# Mutating a nanobody against a phage deoxycytidylate deaminase

The target is deoxycytidylate deaminase from a Mycobacterium phage: MSRPDWDEYFLGIATAAAQRSDCERSKVGAVVVKDRRVRGTGYNGAPAGAAGCSTCPRRLSGAVPGVSDYSSGATRCVAVHAEANALLYCDREDLIGATLYVTREPCYACSNLIAASGIERVVYPKES

The starting binder is a nanobody (VHH): QVQLQESGGGLVQPGGSLRLSCAASGFTFSIYAMGWVRQAPGEGREWVSAITAKGKTTYYADSVKGRFTIARDNVKNTLYLLMDSLKSDDTAVYYCARSSYGRIYSDSDVDYWGQGTQVTVSS

Here is the predicted structure of the unmutated complex.
Amino acid sequence: MSRPDWDEYFLGIATAAAQRSDCERSKVGAVVVKDRRVRGTGYNGAPAGAAGCSTCPRRLSGAVPGVSDYSSGATRCVAVHAEANALLYCDREDLIGATLYVTREPCYACSNLIAASGIERVVYPKES
Amino acid sequence: QVQLQESGGGLVQPGGSLRLSCAASGFTFSIYAMGWVRQAPGEGREWVSAITAKGKTTYYADSVKGRFTIARDNVKNTLYLLMDSLKSDDTAVYYCARSSYGRIYSDSDVDYWGQGTQVTVSS
């Protein structure tokens, strides 16, 4: 094929969004699409107004990715996930019936948010 | 720890009916598209049916359209396939599948498979 199908195309846009992440350990991107139009984008990063990942407790503590506790104490990660950010920056009516593209499988913690959002379909690449 | 466990297969006469169930655990069932894929002896895998996460849209292979019905229960975390008017050509192992793409047309759309349940249609 001389051009990607729609799912490949929008996963490509999610990949581009991931490039804005300042997370030194993992860069994740997400996009919300409805009627073949991007309605919102997101990448993982510290909350608006907070210091970036270079000063976050988890990075400064020397936490081990995937091993050290993410949610509490000195190793906690303050970053907002890409899928949550993509949802936050969409109007609610744009979420109902939409497709969410994410550059990796949605995290379990964000799954409940996605379930409540009205997103009809989630697309992500299989793990390699 | 994603688990998909099929049940409800068996031996049935042509024209009969079966209901397959797939119990899902270890993930948030209601955000993932699901489907059924079958494999007859000596054959490749053939997709049968798929359903979107919220159940709004269903898809059927032409060979089963009008005879099979896919459904899901997001409270019980269970996927169903109601098979009516069964034919000998429907004999296969039936797999529950989770899709990373919201439909199932090929193995590349599936990230988790069940163990399968045997359906045998014989006179």

The site lies near the target's C-terminus, where a helix bearing Ser111, Ile114 and Ala115 leads through Glu120 into a short strand, Arg121 to Val123, and a loop bearing Tyr124, Pro125 and Lys126. Target Asp7 and Glu105 lie nearby. Of the nanobody's binding loops, CDR1 meets the helix, CDR2 faces target Glu120, and CDR3 follows the strand and the loop beyond.

All structures and outcomes here come from computational prediction, and none has been measured. Numbering is sequential along each chain, not by an antibody scheme. From here on, residues belong to the binder unless labelled as the target's.

## Y101L

Tyr101 in CDR3 rests against target Asp7 and Val123, and its backbone hydrogen-bonds to target Arg121. With leucine here, the variant scores below the starting design, which remains the running best.

The backbone bond survives, but the packing goes, as does a bond from Lys54 to target Ala115. In this setting, leucine probably cannot cover the surface that the ring reaches.

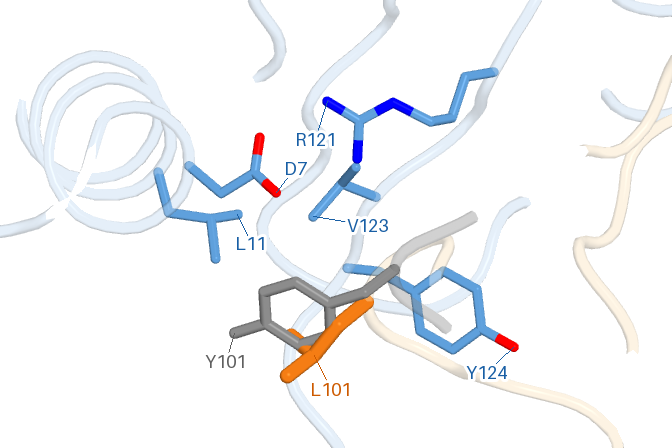
Y101L, with the old side chain in gray, the new in orange, and target Asp7, Arg121 and Val123 among the residues in blue. These views use one predicted model apiece and draw its polar contacts as dashes; a bond that most other predictions lack is treated as absent in the text.

## K56G

Lys56 in CDR2 lies against target Glu120. Removing its side chain leaves the variant about level with the running best, and the mutation is not kept.

Gly56 only grazes the glutamate, and Lys54 loses its bond to target Ala115. Neither lost contact seems to matter much.

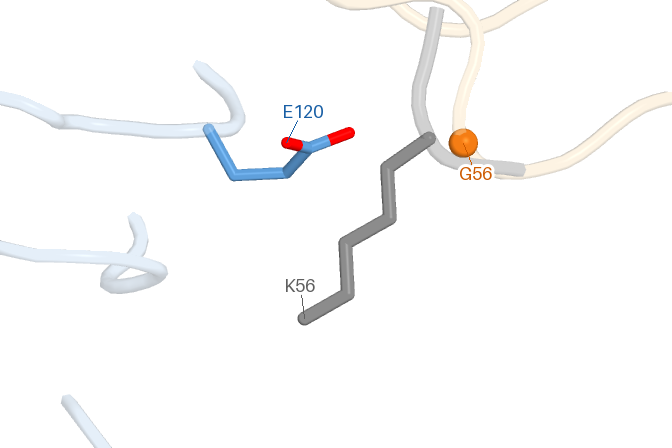
K56G beside target Glu120.

## Y32H + K56G + S100P

Tyr32 in CDR1 hydrogen-bonds to target Glu105 and touches target Tyr124, while Lys56 meets target Glu120. Ser100 in CDR3 bonds to the backbone of target Tyr124 through both backbone and side chain. The combination scores above the running best and replaces it.

His32 now hydrogen-bonds to target Tyr124. Pro100 keeps the backbone pairing and adds contact with target Lys126, and the backbone from Ala53 to Gly56 bonds to target Glu120. Proline may stiffen CDR3 while glycine lets CDR2 curl around the glutamate, but this variant cannot separate their effects.

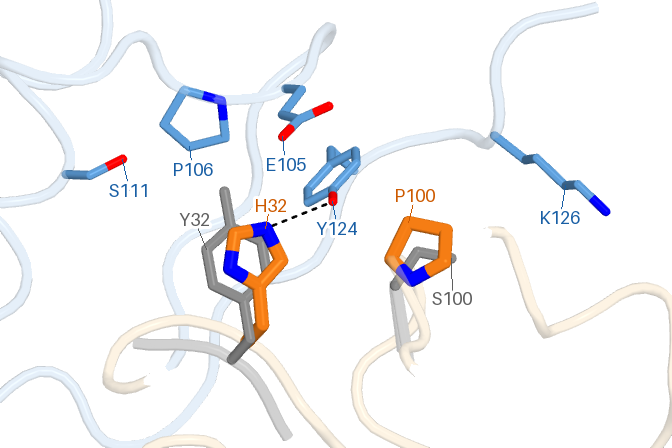
S100P and Y32H with target Glu105, Tyr124 and Lys126.

## A33L + T57K

Ala33 in CDR1 has no lasting target contact, and Thr57 in CDR2 only brushes target Glu120. The variant scores on a par with the running best and is set aside.

Leu33 and Lys57 are as peripheral as the residues they replace, which probably explains the indifference.

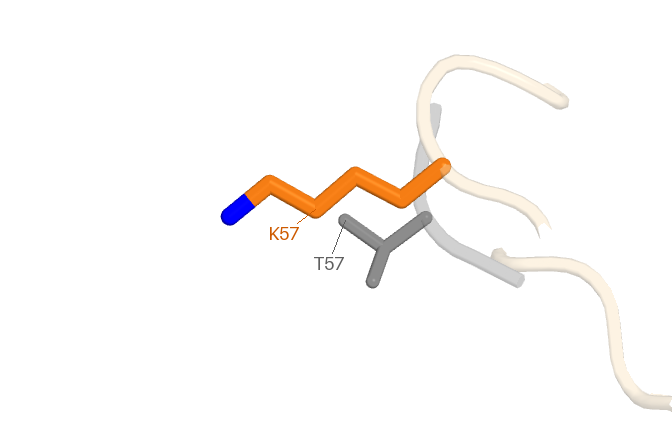
T57K, with no target residue near enough to draw.

## P100F

Pro100 pairs with the backbone of target Tyr124 and nestles against that residue and target Lys126. Phenylalanine scores far below the running best.

The prediction finds no reliable arrangement of the complex, so there are no new contacts to read. A bulky side chain may crowd the site, and proline's restraint on the backbone is gone.

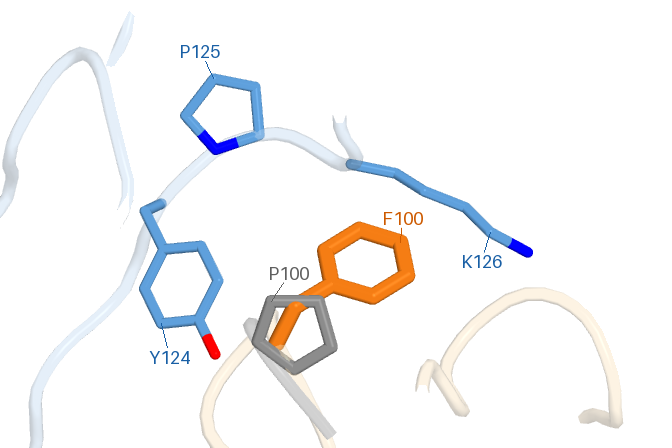
P100F with target Tyr124, Pro125 and Lys126.

## V110P

Val110 in CDR3 hydrogen-bonds through its backbone to target Lys126. With proline here, the design scores far below the running best.

Pro110 makes no sustained contact, and Thr52, Ala53 and Gly55 lose contacts with target Glu120. Proline lacks an amide hydrogen and restricts backbone angles, so it may reshape CDR3 and shift the whole nanobody.

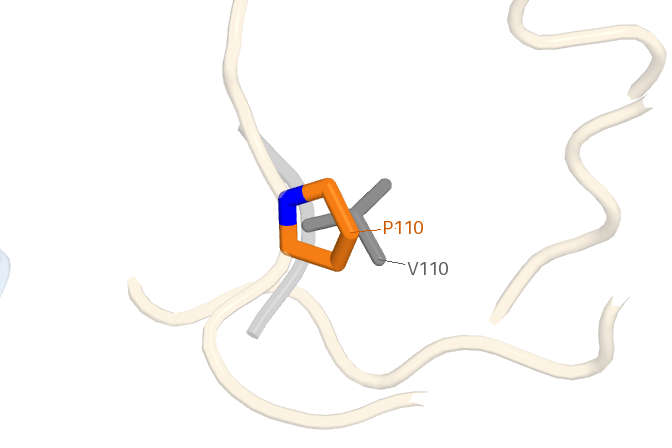
V110P, with no target residue within drawing range.

## P100S

This mutation restores serine where Pro100 touches target Tyr124 and Lys126, leaving His32 and Gly56 in place. It scores below the running best.

Serine regains its side-chain bond to target Tyr124 but loses target Lys126, and Lys54 and Gly55 lose backbone bonds to target Glu120. The reversal isolates a benefit from proline, probably through loop shape and snug packing.

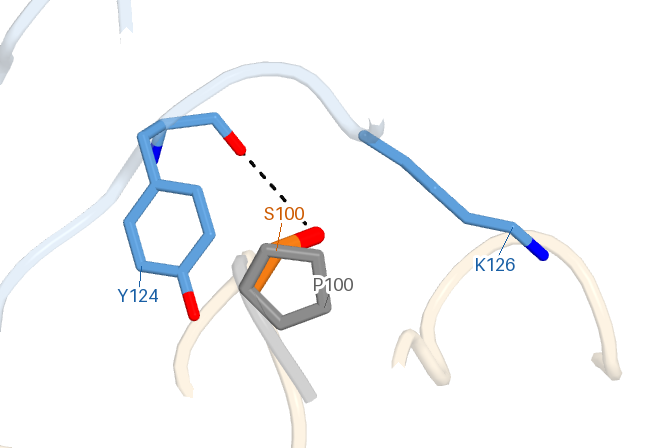
P100S beside target Tyr124 and Lys126.

## Y101Q + D111F

In the running best, Tyr101 lies against target Pro125 and Lys126 and hydrogen-bonds to target Arg121 and Lys126. Asp111, also in CDR3, touches that same lysine. Together the mutations score far below the running best.

Gln101 keeps the backbone bond to target Arg121 but moves to target Val123, and Phe111 meets target Tyr124 and Lys126. Despite a new salt bridge from Asp107 to target Lys126, Pro100 loses that lysine and Arg98 loses its bond to target Tyr124. Disruption around this target loop may be the cost, and either mutation could cause it.

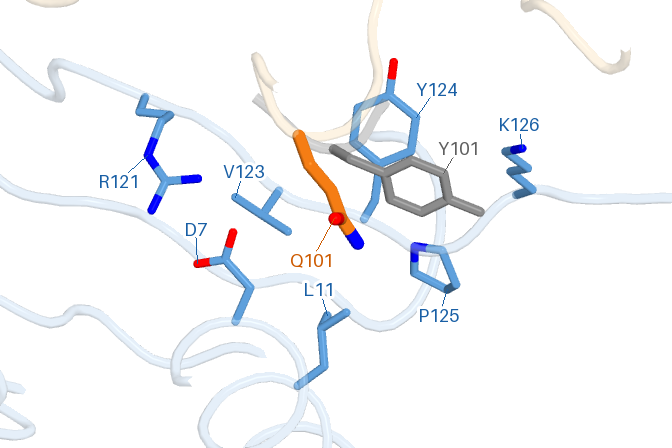
Y101Q with target Arg121, Val123, Pro125 and Lys126.

## P100S + Y101F + S108D

Pro100 and Tyr101 together cover target Tyr124 to Lys126, while Ser108 in CDR3 just skims the lysine. The variant scores far below the running best.

No dependable model of the complex emerges. Serine at 100 is already unfavorable alone, but the shares of the lost tyrosine hydroxyl and the added negative charge are unknown.

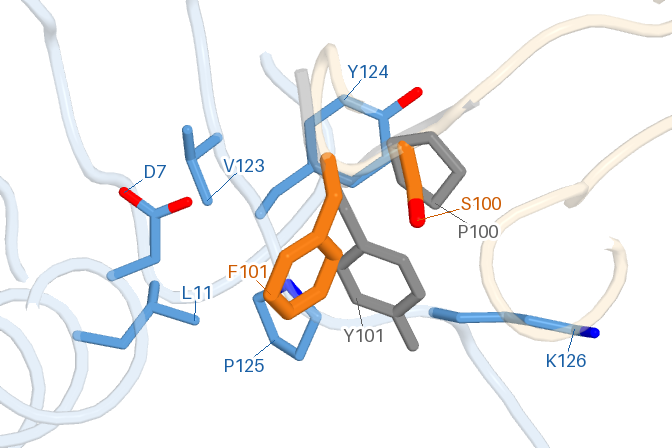
Y101F and P100S with target Asp7, Val123, Tyr124 and Lys126.

## T57K + Y105R

Thr57 sits at the fringe of target Glu120, and Tyr105 in CDR3 has no regular partner on the target. This pair scores above the running best, and both mutations are carried forward.

Arg105 forms a salt bridge with target Asp5, while Lys57 stays marginal. The new charge pair is a plausible reason, since T57K changed little alongside A33L, though Y105R is not tested alone.

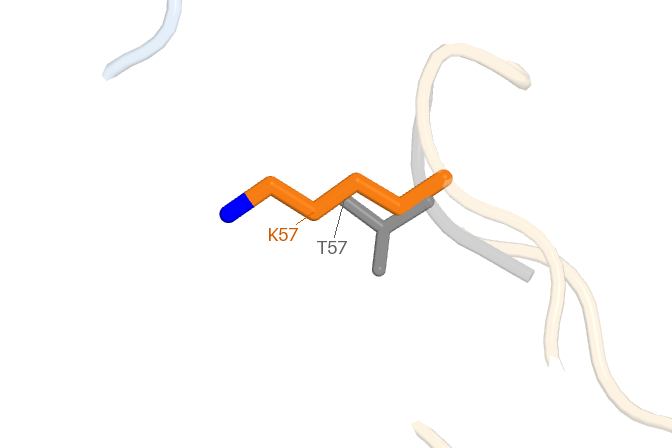
T57K, with no target residue close enough to show.

## I31A + T52W + S108V

Ile31 in CDR1 sits against target Pro106, Ser111 and Ile114. Thr52 in CDR2 hydrogen-bonds to target Glu120 and touches target Arg121, and the Ser108 backbone now bonds to target Lys126. The result scores far below the running best.

The nanobody cannot be placed with confidence. Alanine may give up hydrophobic contact, tryptophan may crowd the glutamate, or valine may distort CDR3.

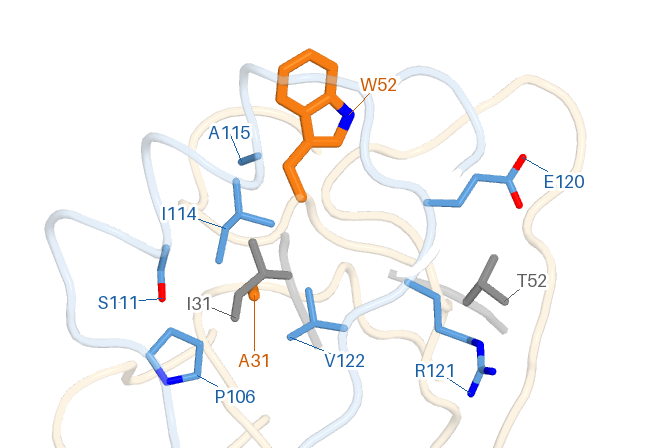
I31A and T52W with target Pro106, Ile114, Glu120 and Arg121.

## T28A + R98H

Thr28 in CDR1 touches target Ser111. Arg98 in CDR3 forms a salt bridge with target Glu105 and a hydrogen bond with target Tyr124. Changing both scores below the running best.

Ala28 shifts to target Tyr108, His98 has no persistent contact, and Tyr101 and Val110 lose contacts with target Lys126. Histidine, shorter and mostly uncharged, probably cannot stand in for arginine, although T28A may also contribute.

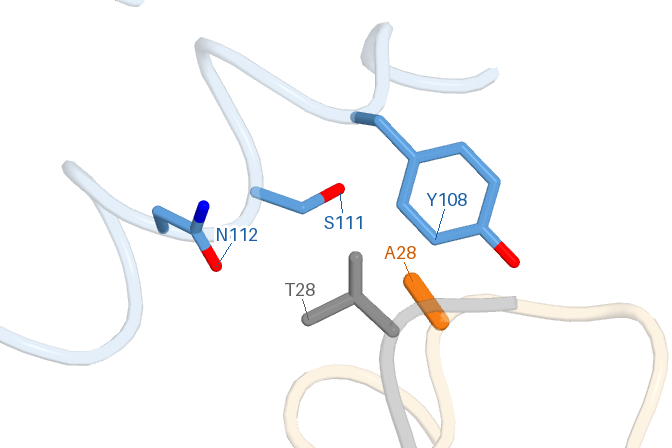
T28A near target Tyr108, Ser111 and Asn112.

## P100S with Lys57 and Arg105 present

Pro100 still contacts target Tyr124 and Lys126. Serine again scores below the running best.

Its extra hydrogen bond returns, but Tyr101 loses its contacts with target Arg121, Pro125 and Lys126. This suggests that proline also positions the neighboring part of the loop.

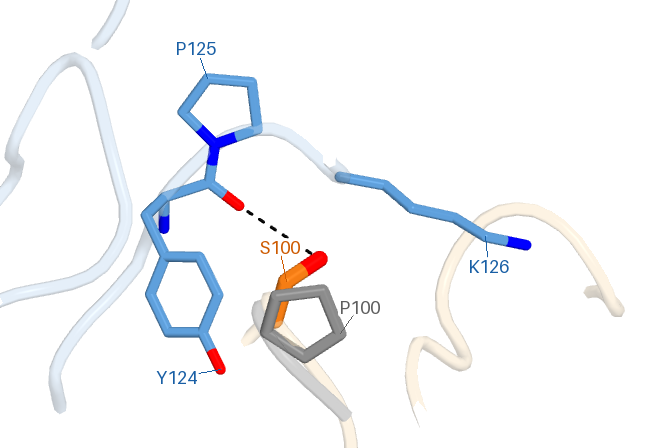
P100S with target Tyr124, Pro125 and Lys126.

## Y101L next to Pro100

Tyr101 currently leans on target Pro125 and Lys126, with a backbone bond to target Arg121. Leucine scores above the running best, and the variant takes its place.

Leu101 makes only glancing contacts, including with target Asp7, Val123 and Tyr124, which leave the gain unexplained. The same mutation was unfavorable at the start, so its effect depends on the other changes. Perhaps a loop shaped by Pro100 settles more easily with a smaller neighbor.

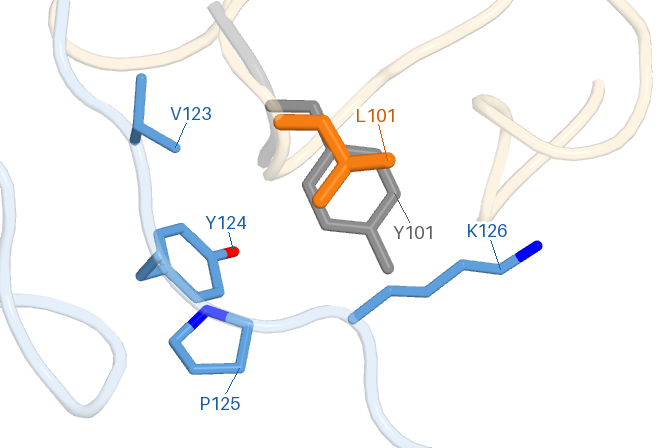
Y101L with target Val123, Tyr124, Pro125 and Lys126.

## P100S next to Leu101

Pro100 retains its backbone pairing with target Tyr124 and its contact with target Lys126. This time serine scores far below the running best.

Ser100 again trades the lysine contact for a hydrogen bond. Ile31 loses target Pro106, Thr52 loses target Arg121, and Lys54 loses its backbone bond to target Glu120. A regained salt bridge from Arg98 to target Glu105 does not compensate, suggesting that proline helps seat the whole interface.

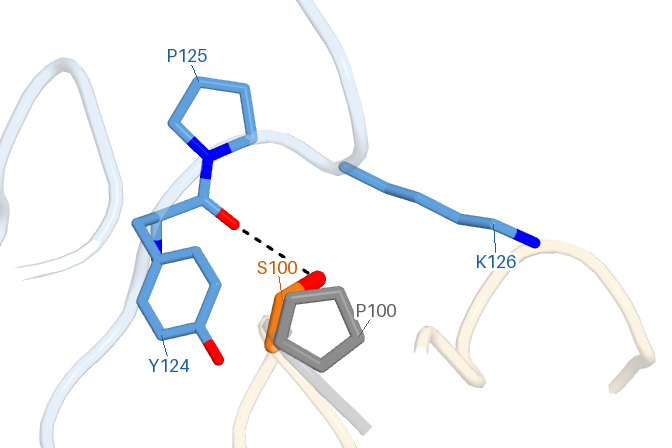
P100S alongside target Tyr124, Pro125 and Lys126.

## K54M

Lys54 in CDR2 lies along target Gly118, Ile119 and Glu120, pairing with the glutamate's backbone. Methionine scores about even with the running best, so lysine stays.

Met54 keeps the backbone bond and much of the packing, though some contacts elsewhere go, including a salt bridge from Arg103 to target Asp7. The backbone and a long side chain seem to matter more here than charge.

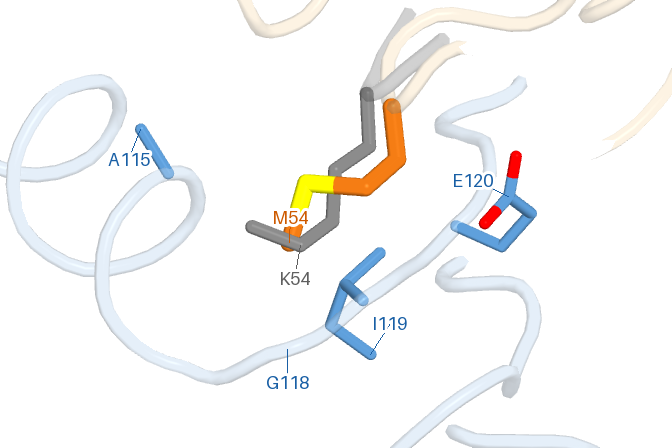
K54M with target Gly118, Ile119 and Glu120.

## What this target wants from a binder

The overall best carries Y32H + K56G + T57K + S100P + Y101L + Y105R: QVQLQESGGGLVQPGGSLRLSCAASGFTFSIHAMGWVRQAPGEGREWVSAITAKGGKTYYADSVKGRFTIARDNVKNTLYLLMDSLKSDDTAVYYCARSPLGRIRSDSDVDYWGQGTQVTVSS

It scores far above the starting design, and its interface is predicted with confidence.

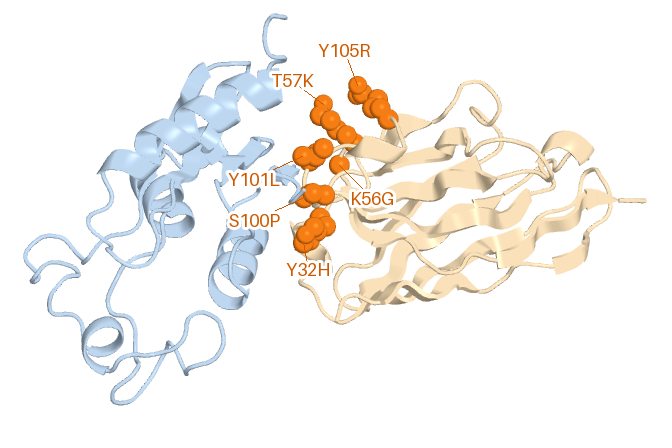
The final complex, with the target in pale blue, the binder in pale orange and the mutated side chains as orange spheres.

The predictions favor a CDR3 fitted to target Tyr124 and Lys126. The clearest preference is proline at 100, which outscores serine in every setting tried and phenylalanine by a wide margin. His32 and the long Arg98 offer hydrogen bonds to target Tyr124, while the backbones of Ser108 and Val110 hold target Lys126. Leucine at 101 is favored only after the other changes, so a rejected mutation can deserve a second try.

In CDR2, the favored designs surround target Glu120 with the small, polar Thr52 and backbone bonds from positions 53 to 57, with glycine at 56. Position 54 accepts lysine or methionine. Hydrophobic Ile31 covers the target helix, and arginines at 103 and 105 can pair with target Asp7 and Asp5, although the latter bridge is not a steady feature of the final model.

The predictions disfavor replacing Pro100 or putting proline at 110. Less certainly, because they were tried only in combination, they also argue against shrinking Ile31 or Arg98 and against large aromatics at 52 or 111. Throughout, a well-placed backbone appears to count for more than an extra side-chain hydrogen bond.